The binder, a nanobody, covered a largely helical surface of a DUF7347 domain-containing protein from Halobacteriales. The site included a connecting loop and neighbouring strands, and mixed aromatic, polar and charged side chains.

Target sequence: MTASQRHASRPPDSPATQATLGSLLADETRIRILRALYAVQSEETDCDGLPFSTLRRRADVTDSGRFNYHLNQLSGELVTKRDGRYVLTPTGQRLVRALDGSDDQPEDGVAGS

Starting nanobody: QVQLQESGGGLVQAGGSLRLSCAASGSTSGIDSMGWYRQAPGKEREFVAAINSGLNPSYADSVKGRFTISRDNAKNTVYLQMNSLKPEDTAVYYCAVVYDNDSGAQYWGQGTQVTVSS

Folding the sequences together gives this model.
């Protein structure tokens, strides 16, 4: 397997795109929105995503206008709307998973008890 | 259908003050957030301030301490008192309302120009 085959599923983001993604993550409100959506996906419920007011409440944002501003900033790159519900994009899922799992690399594979 | 009527924009010297008003009429039931956004030439529209139906204000960092948002729920009117204005505040200011429901519908005014000369 060559190095060129390693990125077939998605091309590497340019440095400009990486800077944009970093700036989107540099806000607590936007992080809370992303994590609320990730939790729903991780629970594997019959709900695929969250409607507007439910997402706002789960993200603990009091003002609907401020909430919508941040939600719109995330739209396209990290969040999309499907069937009236907000869901993480594949990029959004990967980024939130990386934030959750920054220290979840156990060292004891089959060490046993 | 909601209609938004903005007023109060204009030309002012740096350090001066302006007060923006926006009155909502028509289908006003269910409005939660009323607020102000601005767009300078060549820039994206950005959040300035908003206040929800419970009168809880929110501000962008760039305007905290200089701008004060208030709201009269009986008149469905939102106000933005802008003090200590800087040339960087020059923009078209848009009133917006957001409904807190499953869809989160948002509606915009036509905008009012604020120009701060140095």
């Amino acid at each position: 397997m060559t190095a060129s085959q390693r990125h077939a599923s998605r091309p590497p983001d340019s440095p400009a795109t990486q800077a944009t993604l970093g700036s989107l993550l540099a806000d607590e409100t936007r992080i809370r929105i992303l994590r609320a959506l990730y939790a729903v996906q991780s629970e594997e419920t019959d709900c695929d995503g969250l409607p507007f007011s439910t997402l706002r409440r789960r993200a603990d944002v009091t003002d609907s206008g401020r909430f919508n501003y941040h939600l719109n900033q995330l739209s396209g790159e990290l969040v999309t709307k499907r069937d009236g519900r907000y869901v993480l994009t594949p990029t959004g899922q990967r980024l939130v998973r990386a934030l959750d799992g920054s220290d979840d690399q156990p060292e004891d594979g089959v060490a046993g008890s | 259908q909601v209609q938004l009527q903005e007023s109060g924009g204009g030309l002012v010297q740096a350090g001066g003050s302006l007060r923006l008003s926006c009155a909502a009429s028509g289908s006003t039931s269910g409005i939660d957030s009323m607020g102000w956004y601005r767009q300078a030439p060549g820039k994206e529209r950005e959040f300035v301030a908003a206040i929800n139906s419970g009168l809880n204000p929110s501000y962008a960092d760039s305007v905290k301490g200089r701008f004060t948002i208030s709201r009269d729920n009986a008149k469905n009117t939102v106000y933005l008192q802008m003090n200590s204005l800087k040339p960087e505040d020059t923009a078209v200011y848009y009133c917006a309302v957001v409904y807190d429901n499953d869809s989160g519908a948002q509606y915009w005014g036509q905008g009012t120009q604020v120009t701060v000369s140095s």

All complexes were modelled, and the binding outcomes drawn from them are predictions, not measurements. Numbering is sequential along each chain and follows no antibody scheme. Each mutant was made by swapping binder residues in the parent sequence, the best design up to that point.

## Mutant 1: Y99F

Y99 in CDR3 only grazed target F52. Swapping it for phenylalanine was predicted to improve binding, and this mutant became the parent sequence. F99 made the same marginal contact, so the contacts did not explain the benefit of removing the hydroxyl.

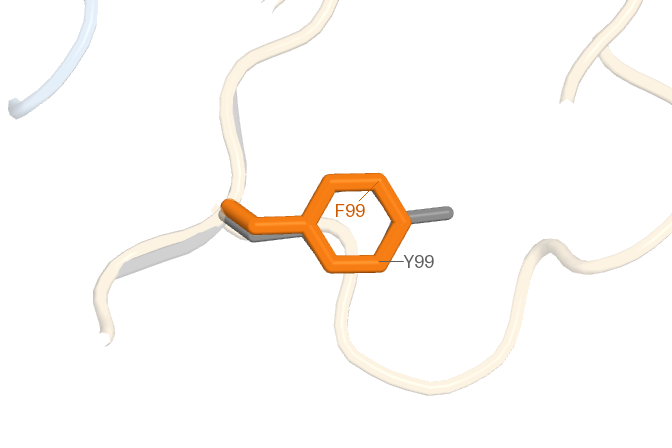
Y99F, with the old side chain gray and the new one orange; target residues, blue in close-ups, are too distant to appear here. In every panel, a dashed line is a polar contact in that particular model; the text follows the consensus of the predictions, so the two can differ.

## Mutant 2: T28V/N56S

T28 in CDR1 had no lasting contact with the target, while N56 in CDR2 rested against target T62. Predicted binding was about the same, and the parent sequence was kept. V28 remained unengaged, and the shorter S56 only brushed target T62 and D63, suggesting that close packing there mattered little.

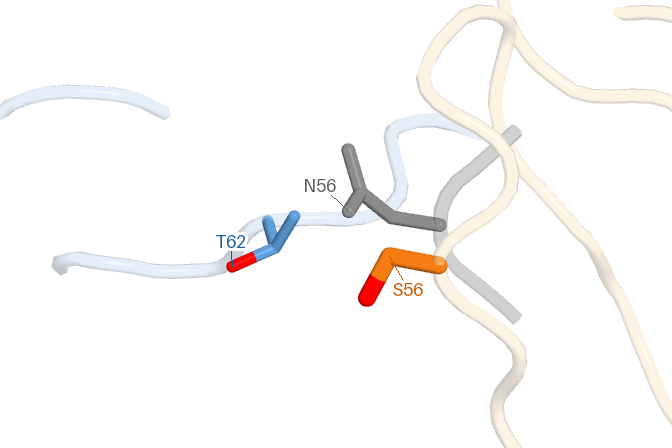
N56S beside target T62.

## Mutant 3: S53R/S103W

The binder's S53, in CDR2, had no regular target partner, and S103 in CDR3 skimmed target F52, K81 and Y86. The swaps left predicted binding essentially unchanged and were dropped. Neither larger side chain gained a contact, which probably explains the lack of effect.

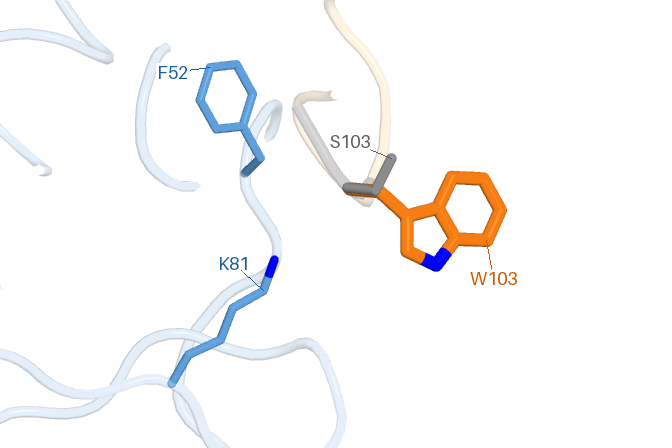
S103W with target F52 and K81.

## Mutant 4: G104R

G104 in CDR3 lightly touched target F52 and N68. Arginine here was predicted to impair binding severely and was discarded. R104 lay against both residues and hydrogen-bonded to target Y86, but brought its positive charge near target K81. Binder V98 also lost its packing against target F52, and backbone hydrogen bonds shifted. Repulsion and crowding may have outweighed the new contacts.

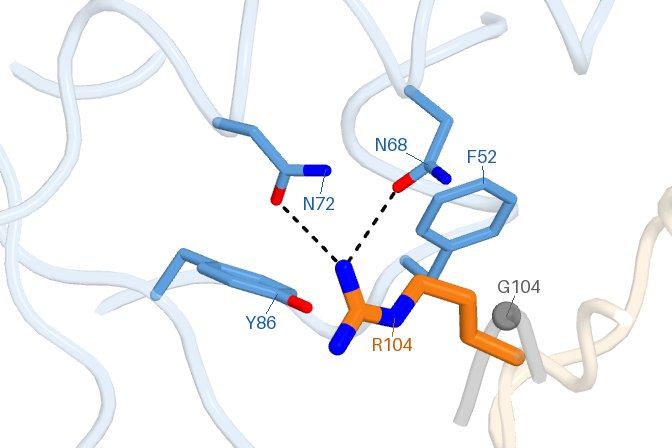
G104R among target F52, N68, N72 and Y86.

## Mutant 5: N101G/Q106E

In CDR3, N101 shared a backbone-to-backbone hydrogen bond with target S53, and Q106 hydrogen-bonded to target N68. No real change in binding was predicted, so the parent sequence stood. Both bonds survived, plausibly because the first needs no side chain and glutamate can accept a hydrogen bond as glutamine does.

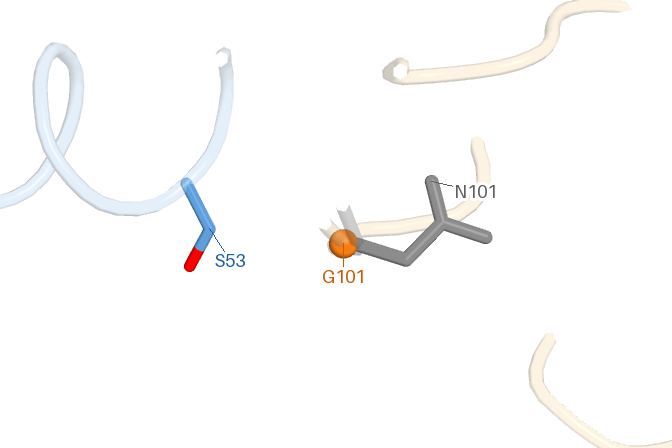
N101G beside target S53.

## Mutant 6: Y59E/D102N

Y59 in CDR2 lacked a stable target contact. D102 in CDR3 leaned on target P51 and bonded backbone to backbone with target F52. Predicted binding held level, and neither swap was kept. E59 grazed target R66, while N102 reproduced the aspartate's contacts, suggesting that the charge at 102 was dispensable.

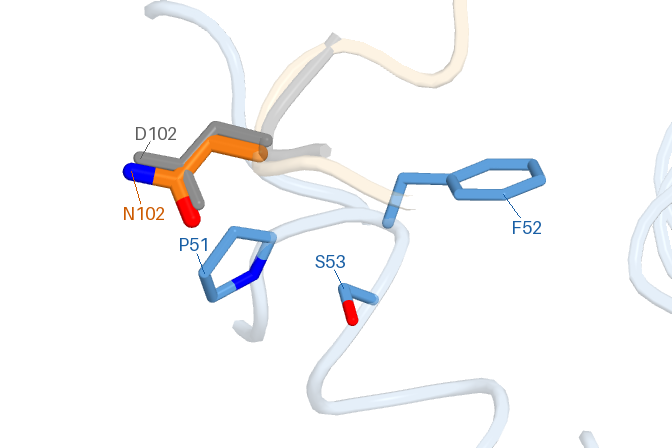
D102N with target P51, F52 and S53.

## Mutant 7: V98T/A105T

V98 in CDR3 sat against target F52, S64 and G65, whereas A105 had no persistent target contact. Together the swaps were predicted to improve binding, and both joined Y99F in the parent sequence. T98 kept valine's partners, and T105 gained none. Threonine is close to valine in size, and its hydroxyl may suit this partly polar spot, but neither swap was tested alone.

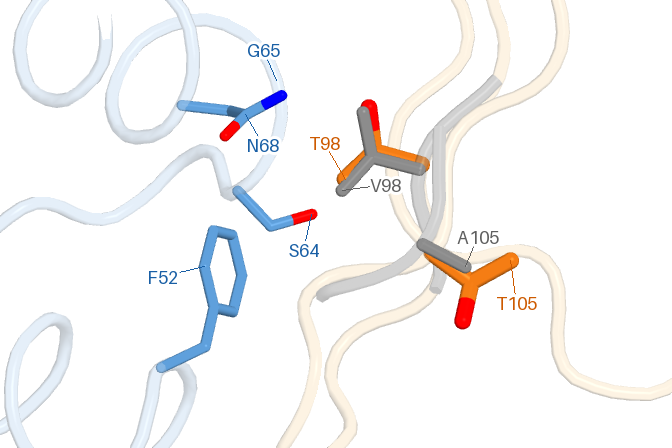
V98T/A105T with target F52, S64, G65 and N68.

## Mutant 8: D32Q

D32 in CDR1 hydrogen-bonded to target S64. Glutamine made little difference to predicted binding and was not adopted. Q32 kept that bond and reached the backbone of target T62 and S64. Binder D100 gained a salt bridge to target R57 but lost its hydrogen bond to target S53 and its packing against target R56. Gains and losses may have cancelled.

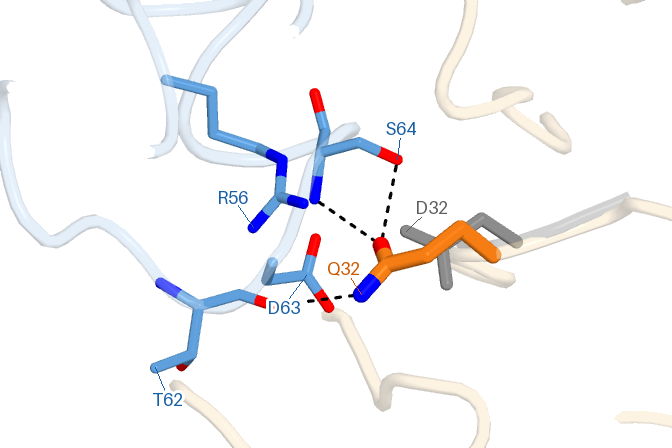
D32Q with target R56, T62, D63 and S64.

## Mutant 9: I51L/S103Y

I51 in CDR2 brushed target D63, and S103 lay at the fringe of target F52, K81 and Y86. This pair was predicted to impair binding and was set aside. The new residues made equally faint contacts, while binder D100 stopped packing against target R56. Since tryptophan had been tolerated at 103, bulk there seems an unlikely cause, and I51L may have contributed.

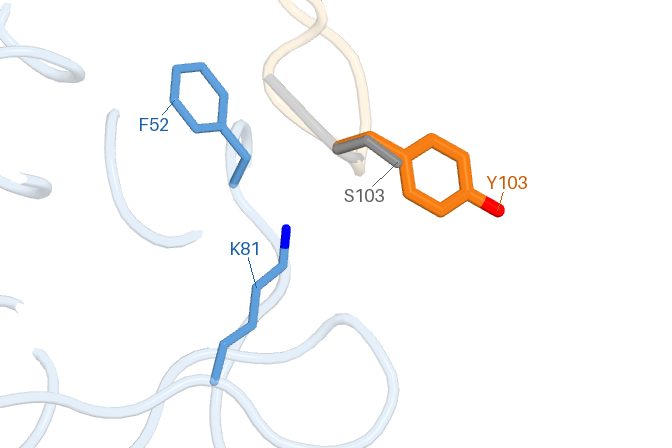
S103Y near target F52 and K81.

## Mutant 10: A50K/N101V

A50 in CDR2 just reached target D63, and N101 made its backbone bond with target S53. The prediction was greatly impaired binding, so the parent sequence stayed. The mutant could not be placed reliably on the target, leaving its contacts unknown. Lysine may have been too long for alanine's space, or the branched valine may have strained CDR3.

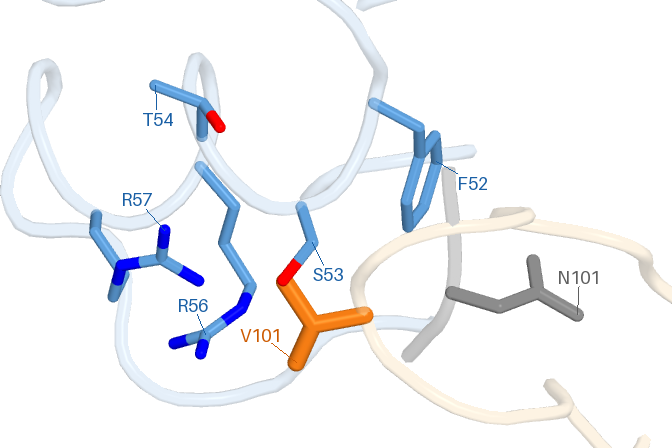
N101V laid onto the parent's pose, with target F52, S53, T54, R56 and R57.

## Mutant 11: Y59E/G104F

In the current parent sequence, Y59 grazed target R66, and G104 skimmed target F52 and N68. The mutant was predicted to impair binding and was dropped. E59 remained peripheral, while F104 pressed against target F52 and bonded through its backbone to target N68. Binder N52 and D100 lost hydrogen bonds to target D63 and S53, respectively. Y59E had been tolerated earlier, so bulk at 104 was the likelier cause, as with arginine.

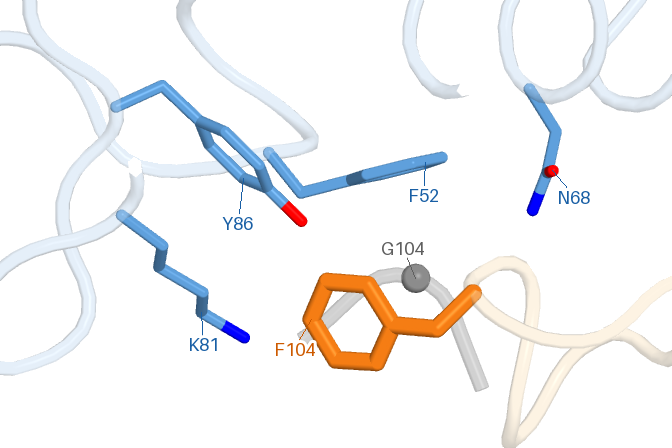
G104F among target F52, N68, K81 and Y86.

## Mutant 12: Y59L/S103V

Both old residues made only glancing contacts, Y59 with target R66 and S103 with target F52, K81 and Y86. The swaps were predicted to impair binding sharply, and neither was kept. L59 stayed marginal and V103 settled against target F52, but binder T98 came away from target S64 and G65, and binder N52 lost its bond to target D63. New bonds elsewhere suggested a shifted pose, which either swap could have caused.

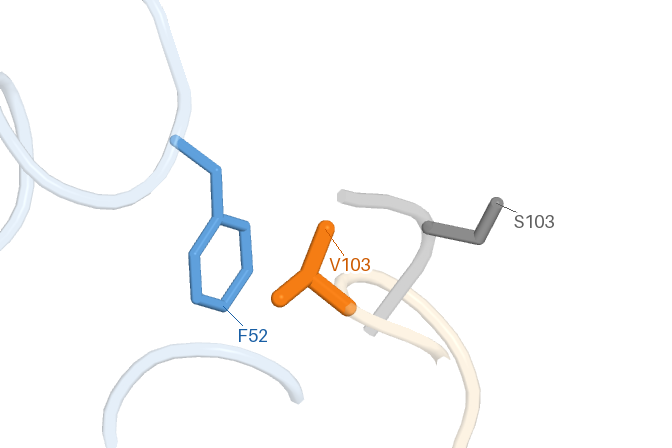
S103V beside target F52, with the old binder laid onto the new pose.

## Mutant 13: N56S/S103D

N56 lay against target T62, while S103 sat at the edge of target F52, K81 and Y86. With predicted binding much the same, the parent sequence was retained. S56 only brushed target T62 and D63. D103 formed no salt bridge with target K81, so its charge apparently added little.

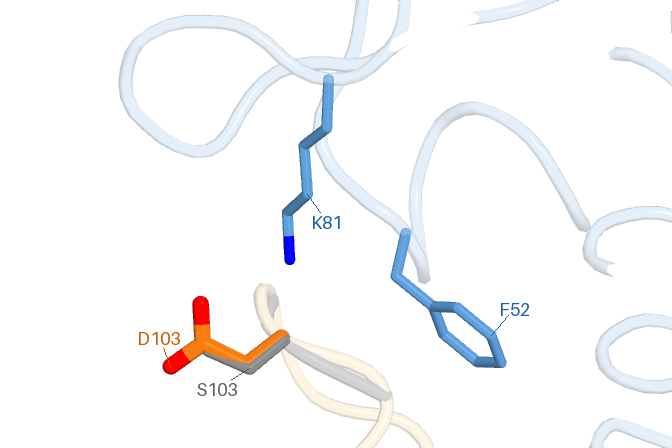
S103D near target F52 and K81.

## Mutant 14: Y59F

Y59 made slight contact with target R66. Removing its hydroxyl was predicted to be neutral for binding, and the swap was not carried forward. F59 hydrogen-bonded to target R66 through its own backbone, a contact that seemed to bring no net benefit.

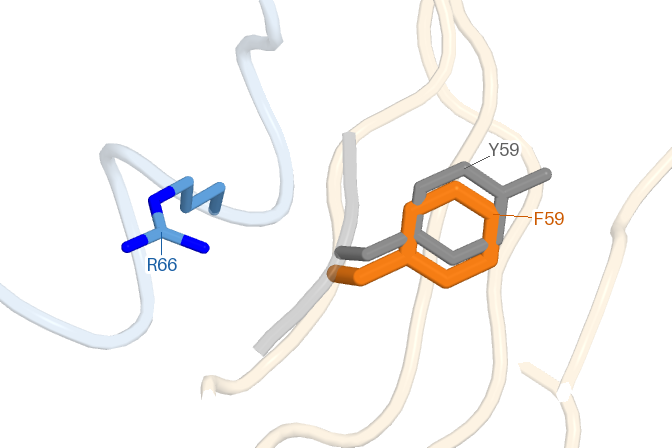
Y59F beside target R66.

## Mutant 15: I51A/T98I

I51 lightly touched target D63, and T98 nestled against target F52, S64 and G65. These swaps were predicted to impair binding heavily and were discarded. A51 had no lasting target contact, I98 traded target G65 for N68, and binder D100 lost its hydrogen bond to target S53. Isoleucine may have been too large, and shortening the usually inward-facing I51 may have loosened CDR2.

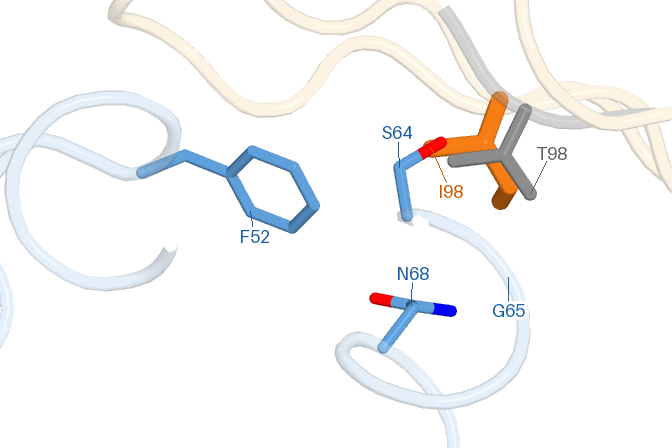
T98I with target F52, S64, G65 and N68.

## Mutant 16: N56S/T98I

N56 rested on target T62, and T98 on target F52, S64 and G65. Impaired binding was predicted, leaving the parent sequence in place. S56 only grazed target T62, I98 again lost target G65, and binder D100 no longer packed against target R56. N56S had appeared in neutral mutants, which points to isoleucine as the likelier problem.

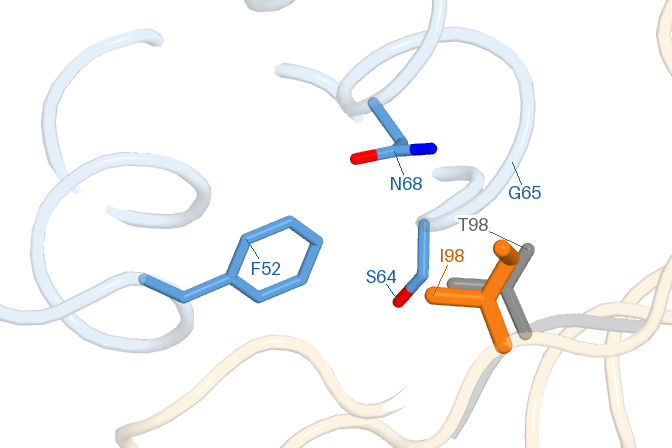
T98I among target F52, S64, G65 and N68.

## The resulting design

The best design was mutant 7, carrying V98T/Y99F/A105T, a combination predicted to improve binding greatly over the starting nanobody.

Final sequence: QVQLQESGGGLVQAGGSLRLSCAASGSTSGIDSMGWYRQAPGKEREFVAAINSGLNPSYADSVKGRFTISRDNAKNTVYLQMNSLKPEDTAVYYCAVTFDNDSGTQYWGQGTQVTVSS

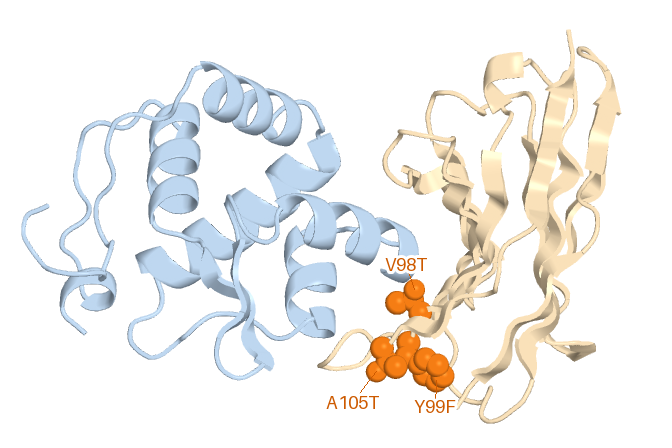
The final complex, with the target pale blue, the binder pale orange and the V98T/Y99F/A105T side chains as orange spheres.

## What this target wants

The predictions favored a binder that met target T62 through G65 with small polar side chains. Binder D32 and S33 supplied hydrogen bonds there, supported by the backbone of N52. Framework aromatics Y37 and F47 covered target Y69, while binder S58 and Q106 hydrogen-bonded to target R66 and N68, respectively. In CDR3, acidic D100 paired with target R56, and positions 101 and 102 bonded to the backbone of target S53 and F52, tolerating glycine and asparagine, respectively. Many of these positions were never varied, so their roles rest on modelled contacts alone.

The favored CDR3 had phenylalanine at 99, compact threonine at 98 together with threonine at 105, and glycine at 104. The predictions argued against large side chains at 104, especially a positive one near target K81, and against isoleucine at 98. Swaps at 50 and 51, along with N101V, Y59L, S103V and S103Y, deserve caution, though each fared poorly only as part of a pair. Preserving the existing contacts generally appeared more valuable than adding new ones at their edge.